# Nanobody mutations at the interface with a Micrococcales acetyltransferase

The target was an acetyltransferase of the isoleucine patch superfamily, from Micrococcales.

Target sequence: MELNDLLTALNAGETITVGSPLHEVMHRTSQEALRITAEINGSYHEPDEVRALLAELTGRPIDPSVTMFPPFRSDFGKNITLGQRIFINSGCSFQDQGGVTIGDDTLIGHNTMLATLNHEMEPARAVVVGSPAHVVRTIDE

Starting nanobody, numbered sequentially along the chain: QVQLVETGGGLVQPGGSLRLSCTASGFTDDSSYMTWYRQAPGKQRELVAVIRVGTDKANYTDSVRGRFTISRDNTKNMVYLQMNSLKPEDTAVYYCNVYGSDSWGQGTQVTVSS

A model of the two together, with the target as the first chain:
């Protein structure tokens, strides 16, 4: 059982049974996320280094226009998708087992908690705040 | 400007080995991470391995851990990916990257087929 099998199950809303092979994948993925976020949060990193650590956390390339101010927390990481020109302010937590997608031109305010939603909360061109997170306005052009 | 050239791909049987090489020119910052990604047809580009410049600490995606090794040669400004025990699911175009760069090379094709 591998990460893609786990992501397929999580994105379908399936329960991951304790002791199952998928639960072992989920545990290893979570331990990896804890290791990476400890690095992000444990010392100062230049913005390019923060993006490199985010790429390691998500397993995906991170656009150079993405900015994040540590500290940042996630206990999974591999189900986060980030667009372009995103700003994530300090103290944010993404609980992304069910998927977290942040579209282009989105601002995530201080101490925002994005909990797993069934992909129905995919903000773009928005300002997002709070714990639990919510859109406070959209950004018109 | 950063330019990236990947070489070393090819056709190999399951269980075989390949060594990929990446030359990064225009690289000016020792605090960077150097990374290998791969992209199979119809899939998103995924991280394979990363090495932190300066400490040479490496990390790997779970599917390649214990089979692949990322390394650097500071004297040649090169990054390598040693791929052992290759499997058909490792078939992809492999790309290297240096964080802080939005440039990609053409990649090198790895095909694992019996």
């Amino acid at each position: 059982m591998e990460l893609n099998d786990l992501l397929t199950a999580l994105n379908a809303g399936e329960t991951i049974t304790v002791g199952s092979p998928l639960h072992e994948v989920m545990h290893r993925t979570s331990q990896e996320a804890l290791r990476i976020t400890a690095e992000i949060n444990g010392s100062y990193h230049e913005p390019d280094e923060v993006r490199a650590l985010l790429a390691e956390l998500t397993g995906r390339p991170i656009d150079p226009s993405v900015t994040m101010f540590p500290p940042f927390r996630s206990d999974f990481g591999k189900n986060i998708t980030l667009g372009q020109r995103i700003f994530i302010n300090s103290g944010c937590s993404f609980q992304d087992q069910g998927g977290v997608t942040i579209g282009d031109d989105t601002l995530i305010g201080h101490n925002t908690m994005l909990a797993t939603l069934n992909h129905e909360m995919e903000p773009a061109r928005a300002v997002v705040v709070g714990s639990p997170a919510h859109v406070v306005r959209t950004i018109d052009e | 400007q950063v330019q990236l050239v990947e070489t070393g791909g090819g056709l190999v049987q399951p269980g075989g080995s390949l060594r990929l090489s990446c030359t990064a020119s225009g690289f000016t910052d020792d605090s960077s991470y150097m990374t290998w990604y791969r992209q199979a047809p119809g899939k998103q580009r995924e991280l394979v391995a990363v090495i932190r410049v300066g400490t040479d600490k490496a990390n790997y995606t779970d599917s390649v851990r214990g089979r692949f090794t990322i390394s650097r040669d500071n004297t040649k400004n090169m990054v390598y990916l040693q791929m052992n025990s290759l499997k058909p699911e490792d078939t992809a175009v492999y790309y290297c990257n240096v964080y802080g760069s939005d440039s990609w090379g053409q990649g090198t094709q790895v095909t694992v087929s019996s």

All structures and effects on binding were computed, and none was measured in a laboratory.

## The CDR3 loop

Round 1 introduced G100F in the binder's CDR3, where the glycine only grazed target D48. Carrying this mutation, the binder was predicted to bind less well than the running best, then the starting design. No reliable pose emerged, and the mutation was dropped. The ring may have lacked room, or the loop may have needed the flexibility of glycine.

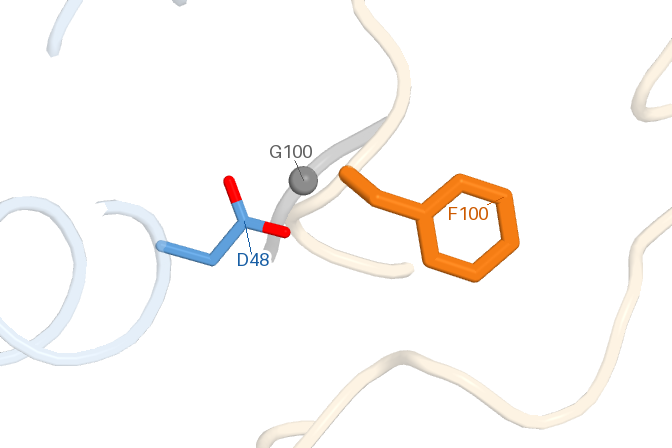
Close-up of G100F near target D48, with the old side chain in gray, the new one in orange and the target's residues in blue. Only one of the repeated predictions is pictured each time, with dashes for its possible hydrogen bonds; the text goes by what most predictions agree on, which may be fewer bonds.

Round 2 tested D102S at a CDR3 aspartate that lay against target P64. The variant was expected to surpass the running best in binding, and it took that place. Serine kept the same contact, so packing did not explain the gain. Removing a negative charge near target D63 may have helped.

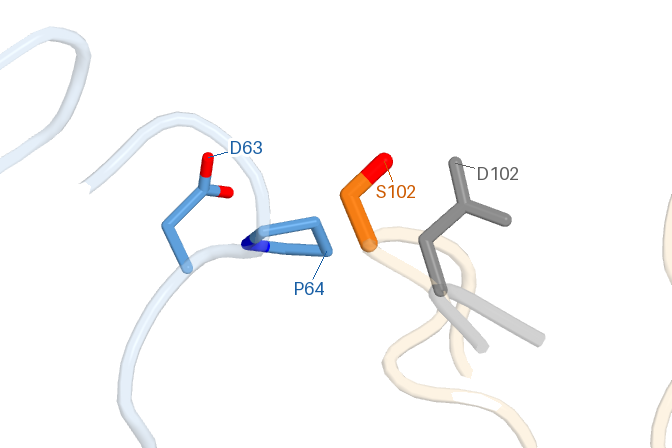
Close-up of D102S with target D63 and P64.

In round 3, S101W replaced a CDR3 serine that made only glancing contact with target P64. Against the running best, the predicted binding was worse, and the serine was retained. The complex could not be modelled with confidence, possibly because the large indole disturbed the loop.

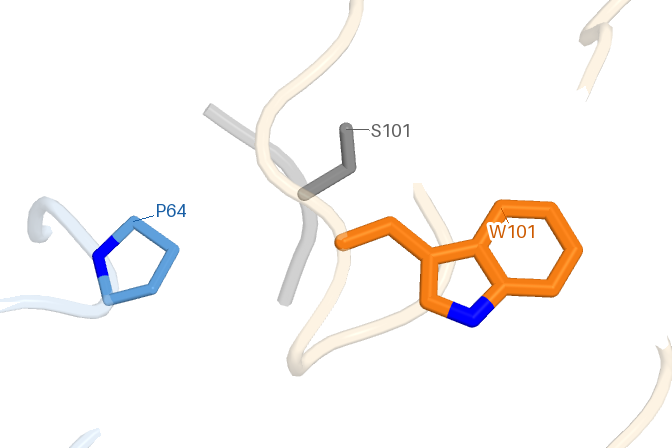
Close-up of S101W with target P64.

## CDR2 and CDR3 at the acidic face and P64

Round 4 made N59A in CDR2, where the asparagine donated a hydrogen bond to target E56. With alanine there, the binder was greatly impaired in predicted binding and had no dependable pose. A methyl group cannot replace the amide as a donor, which suggested that this bond helped anchor the nanobody. N59 was kept.

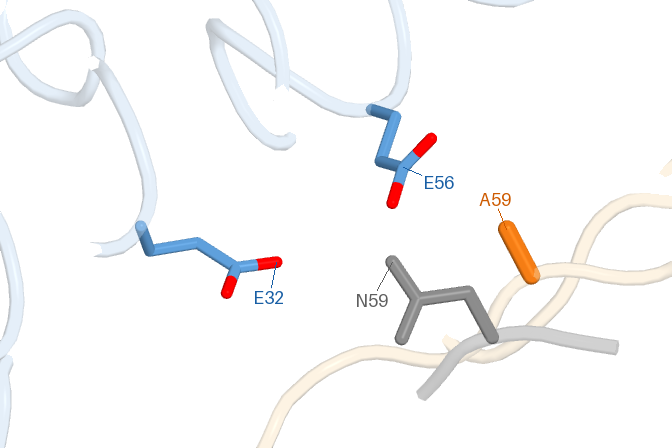
Close-up of N59A with target E32 and E56.

Round 5 tried S101N at the CDR3 serine on the fringe of target P64. The variant was expected to fall short of the running best and was set aside. Its placement on the target was uncertain. Since both a modest polar residue and a large aromatic one fared worse, serine may have suited the loop's shape, although its faint contact offered no explanation.

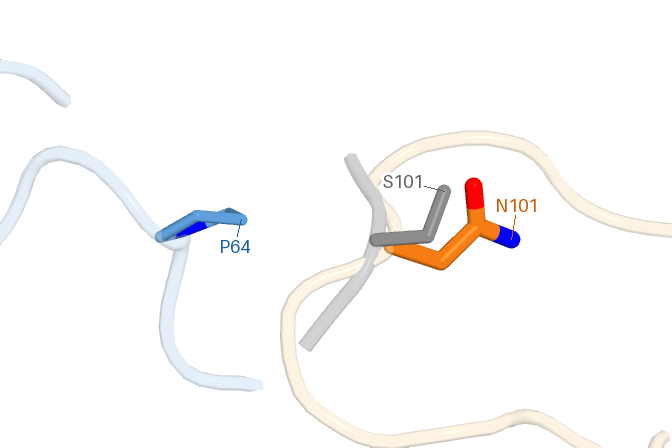
Close-up of S101N with target P64.

In round 6, V50G removed a CDR2 side chain that rested on target E56. The comparison with the running best predicted weaker binding, so valine stayed. No trustworthy pose was obtained. Glycine probably left a gap beside E56, and it may also have loosened a strand that the branched valine supported.

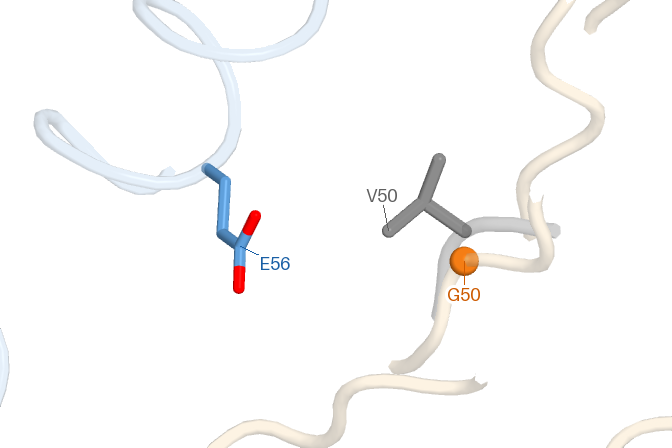
Close-up of V50G with target E56.

## CDR1 and CDR3 at A52 and P64

Round 7 introduced Y33M in CDR1, where the tyrosine of the running best packed against A52 in a target helix. Carrying methionine, the binder was essentially unchanged in predicted binding, and the mutation was not adopted. M33 still touched A52, and binder N59 gained a hydrogen bond to target E32. A flexible nonpolar chain apparently served about as well as the phenol.

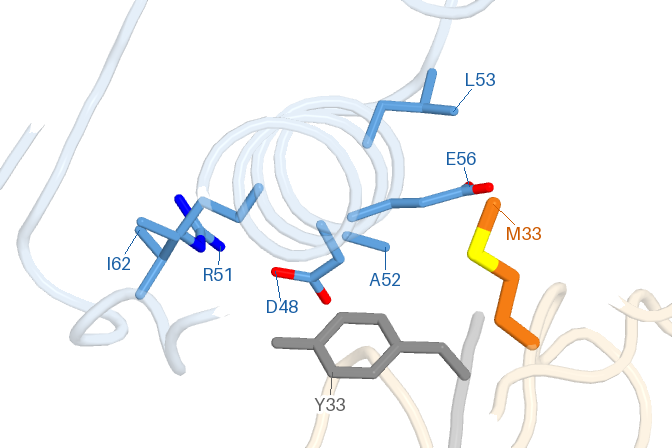
Close-up of Y33M with target D48, R51, A52, L53, E56 and I62.

Round 8 tested S102L at the CDR3 serine lying on target P64. The variant was expected to roughly equal the running best, which therefore stood. Leucine also contacted P64. Elsewhere, binder N59 bonded to target E32 and packed on E56, binder Y99 reached target A55, and binder D62 lost a like-charge approach to E32. These shifts brought no clear benefit, and the similar showing of serine and leucine suggested that neutrality mattered more than size at position 102.

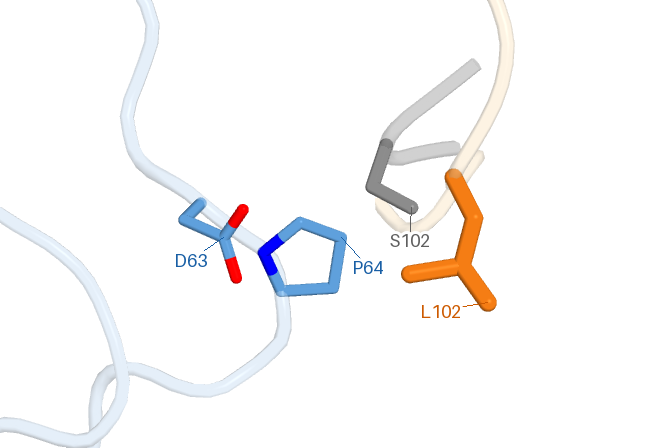
Close-up of S102L with target D63 and P64.

In round 9, Y33G removed the CDR1 side chain that touched target A52. Predicted binding came out about level with the running best, and tyrosine was retained. G33 made no consistent contact, while binder framework residue L47 picked up target A55. Either tyrosine had contributed little overall, or the new contact offset its loss.

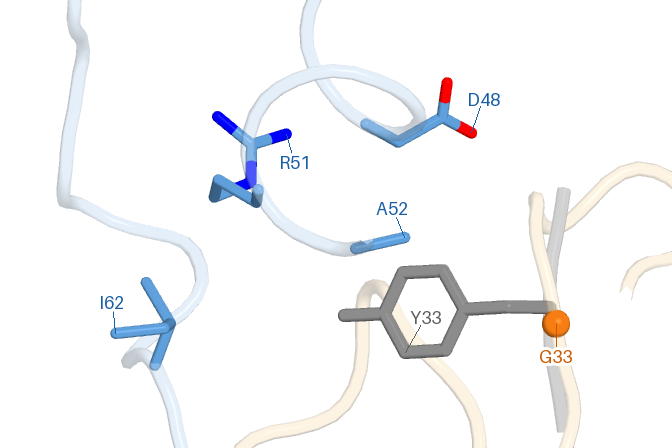
Close-up of Y33G with target D48, R51, A52 and I62.

Round 10 made Y33F, taking only the hydroxyl from the ring beside target A52. With this mutation, the binder was improved in predicted binding and became the running best. F33 packed on target E49, A52 and L53, and binder N59 added a hydrogen bond to target E32 and packing on E56. Without a hydroxyl to accommodate, the ring probably settled more fully onto this largely nonpolar patch.

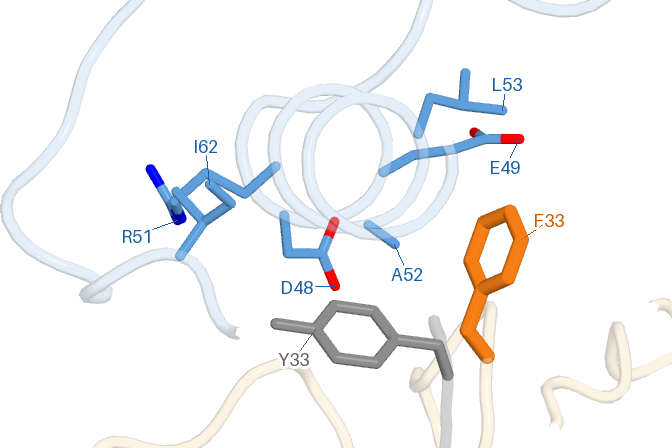
Close-up of Y33F with target D48, E49, R51, A52, L53 and I62.

## The CDR loops along the acidic helices

Round 11 introduced R52N in the binder's CDR2, where arginine formed salt bridges with target E39 and E56. The variant was expected to fall far short of the running best, and R52 stayed. No convincing pose was found. Short and neutral, asparagine presumably could neither span the glutamates nor balance their charge.

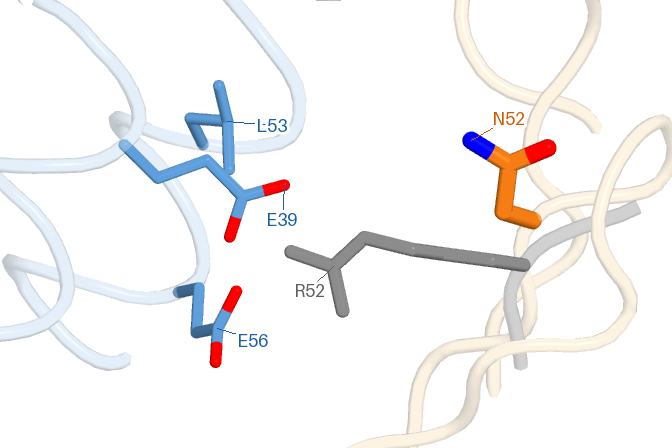
Close-up of R52N with target E39, L53 and E56.

Round 12 tested Y99A at a CDR3 tyrosine that only brushed target D48 in the running best. Predicted binding was far better, and the mutation was carried forward. A99 packed against D48. The bulky ring may have hindered a close approach to the helix, although this modest change in contact did not fully account for so large a gain.

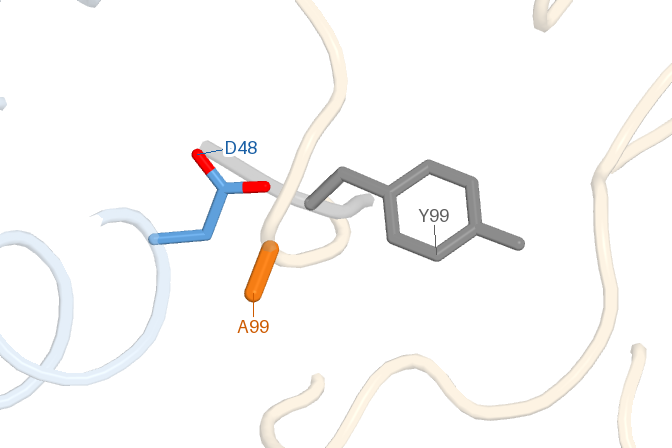
Close-up of Y99A with target D48.

In round 13, F33W enlarged the CDR1 ring that sat on target E49, A52 and L53. Carrying tryptophan, the binder was severely impaired in predicted binding, so phenylalanine was kept. W33 touched the same residues, but binder R52 lost its salt bridge to target E56 and binder N59 its hydrogen bond to target E32. Binder D62 also came close to the like-charged E32. The larger ring seemed to preserve local packing at the expense of the nearby polar network.

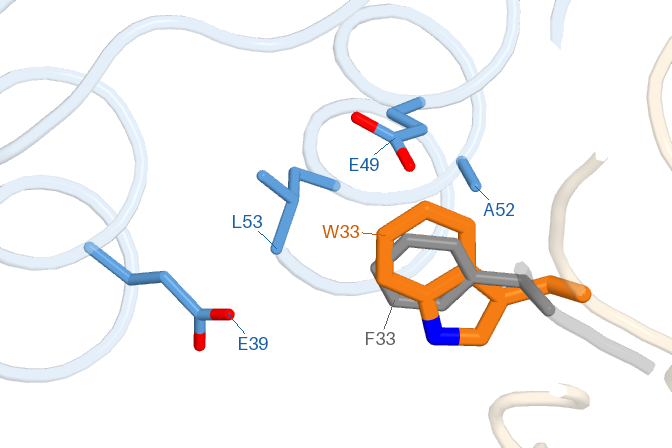
Close-up of F33W with target E39, E49, A52 and L53.

Round 14 made R52H at the CDR2 arginine bridging target E39 and E56. The variant was expected to bind much less well than the running best and was discarded. It could not be placed reliably on the target. Histidine is shorter than arginine and mostly uncharged at neutral pH, so, like asparagine, it probably lacked the necessary reach and charge.

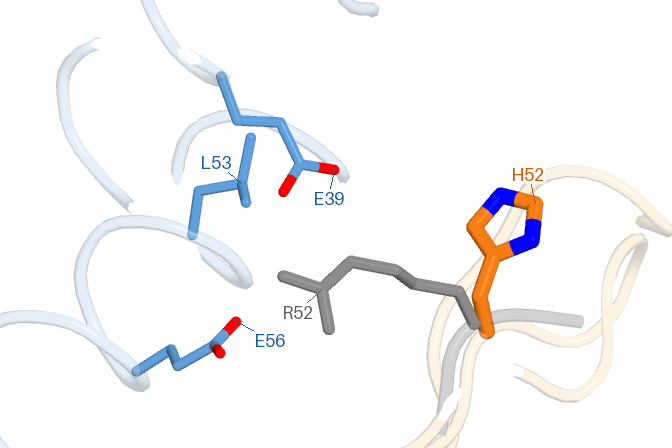
Close-up of R52H, with the variant laid onto the earlier design's pose, showing target E39, L53 and E56.

Round 15 tried F33R in place of the CDR1 ring covering target E49, A52 and L53. Relative to the running best, predicted binding was far worse, and F33 remained. R33 formed salt bridges with target E39, E49 and E56 and still touched L53. However, binder N59 lost both its hydrogen bond and its packing with E56, and binder A99 left target D48. The new arginine may have competed for glutamates that CDR2 already engaged, while giving up the packing on A52.

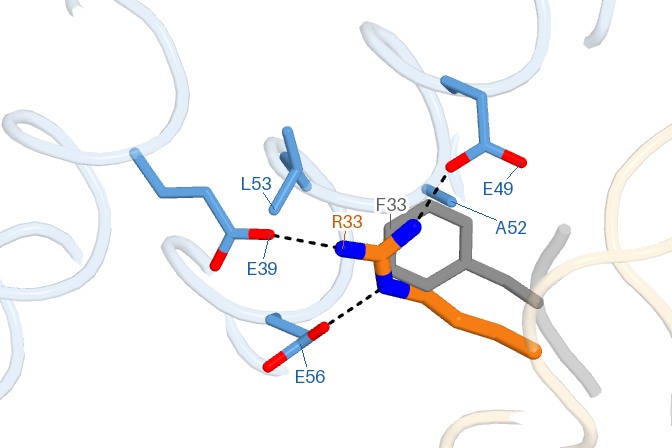
Close-up of F33R with target E39, E49, A52, L53 and E56.

In round 16, F33A cut the CDR1 side chain on target E49, A52 and L53 back to a methyl group. With alanine, the binder was impaired in predicted binding, and the running best stood. A33 scarcely reached A52, and the packing of binder N59 on target E56 and of binder A99 on target D48 disappeared. A new backbone hydrogen bond from binder S32 to D48 and a contact between binder Y37 and target R60 apparently did not make up for the missing ring.

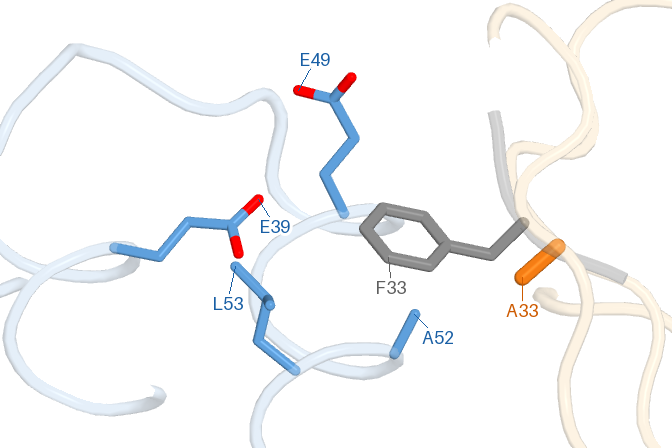
Close-up of F33A with target E39, E49, A52 and L53.

## The interface as a whole

The best design combined Y33F, Y99A and D102S. It had a confidently modelled interface and was predicted to bind far better than the starting nanobody.

Final sequence: QVQLVETGGGLVQPGGSLRLSCTASGFTDDSSFMTWYRQAPGKQRELVAVIRVGTDKANYTDSVRGRFTISRDNTKNMVYLQMNSLKPEDTAVYYCNVAGSSSWGQGTQVTVSS

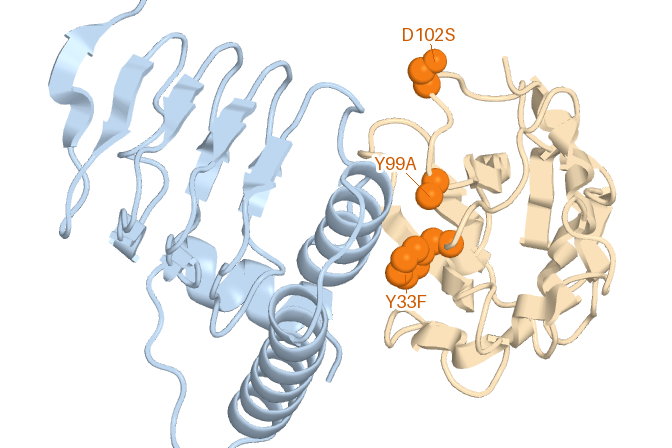
The whole final complex, with the target in pale blue, the binder in pale orange and the side chains that differ from the start as orange spheres.

The predictions favored a binder that met the target's glutamates with well-placed polar groups in CDR2. Position 52 called for the long, positive arginine, paired with target E39 and E56, and position 59 for a hydrogen-bond donor such as asparagine, reaching target E32 and E56. Binder V50 supplied packing beside them. In CDR1, phenylalanine at position 33 best suited target E49, A52 and L53, while neighboring S32 hydrogen-bonded to E49. In CDR3, the preference was for small residues at positions 99 to 101 and a neutral one at 102, next to target P64.

Framework contacts persisted from start to finish but were not tested by mutation. Binder Y37, R45 and W104 packed on target P61, binder L47 made a backbone hydrogen bond with target G59, and binder D62 paired with target R28.

The predictions argued against trimming binder positions 50, 52 or 59, adding bulk at 99 to 101, and placing aspartate at 102. At position 33 they disfavored losing the phenyl ring, enlarging it or replacing it with arginine: even on this acidic surface, extra salt bridges brought no predicted advantage when established contacts were lost.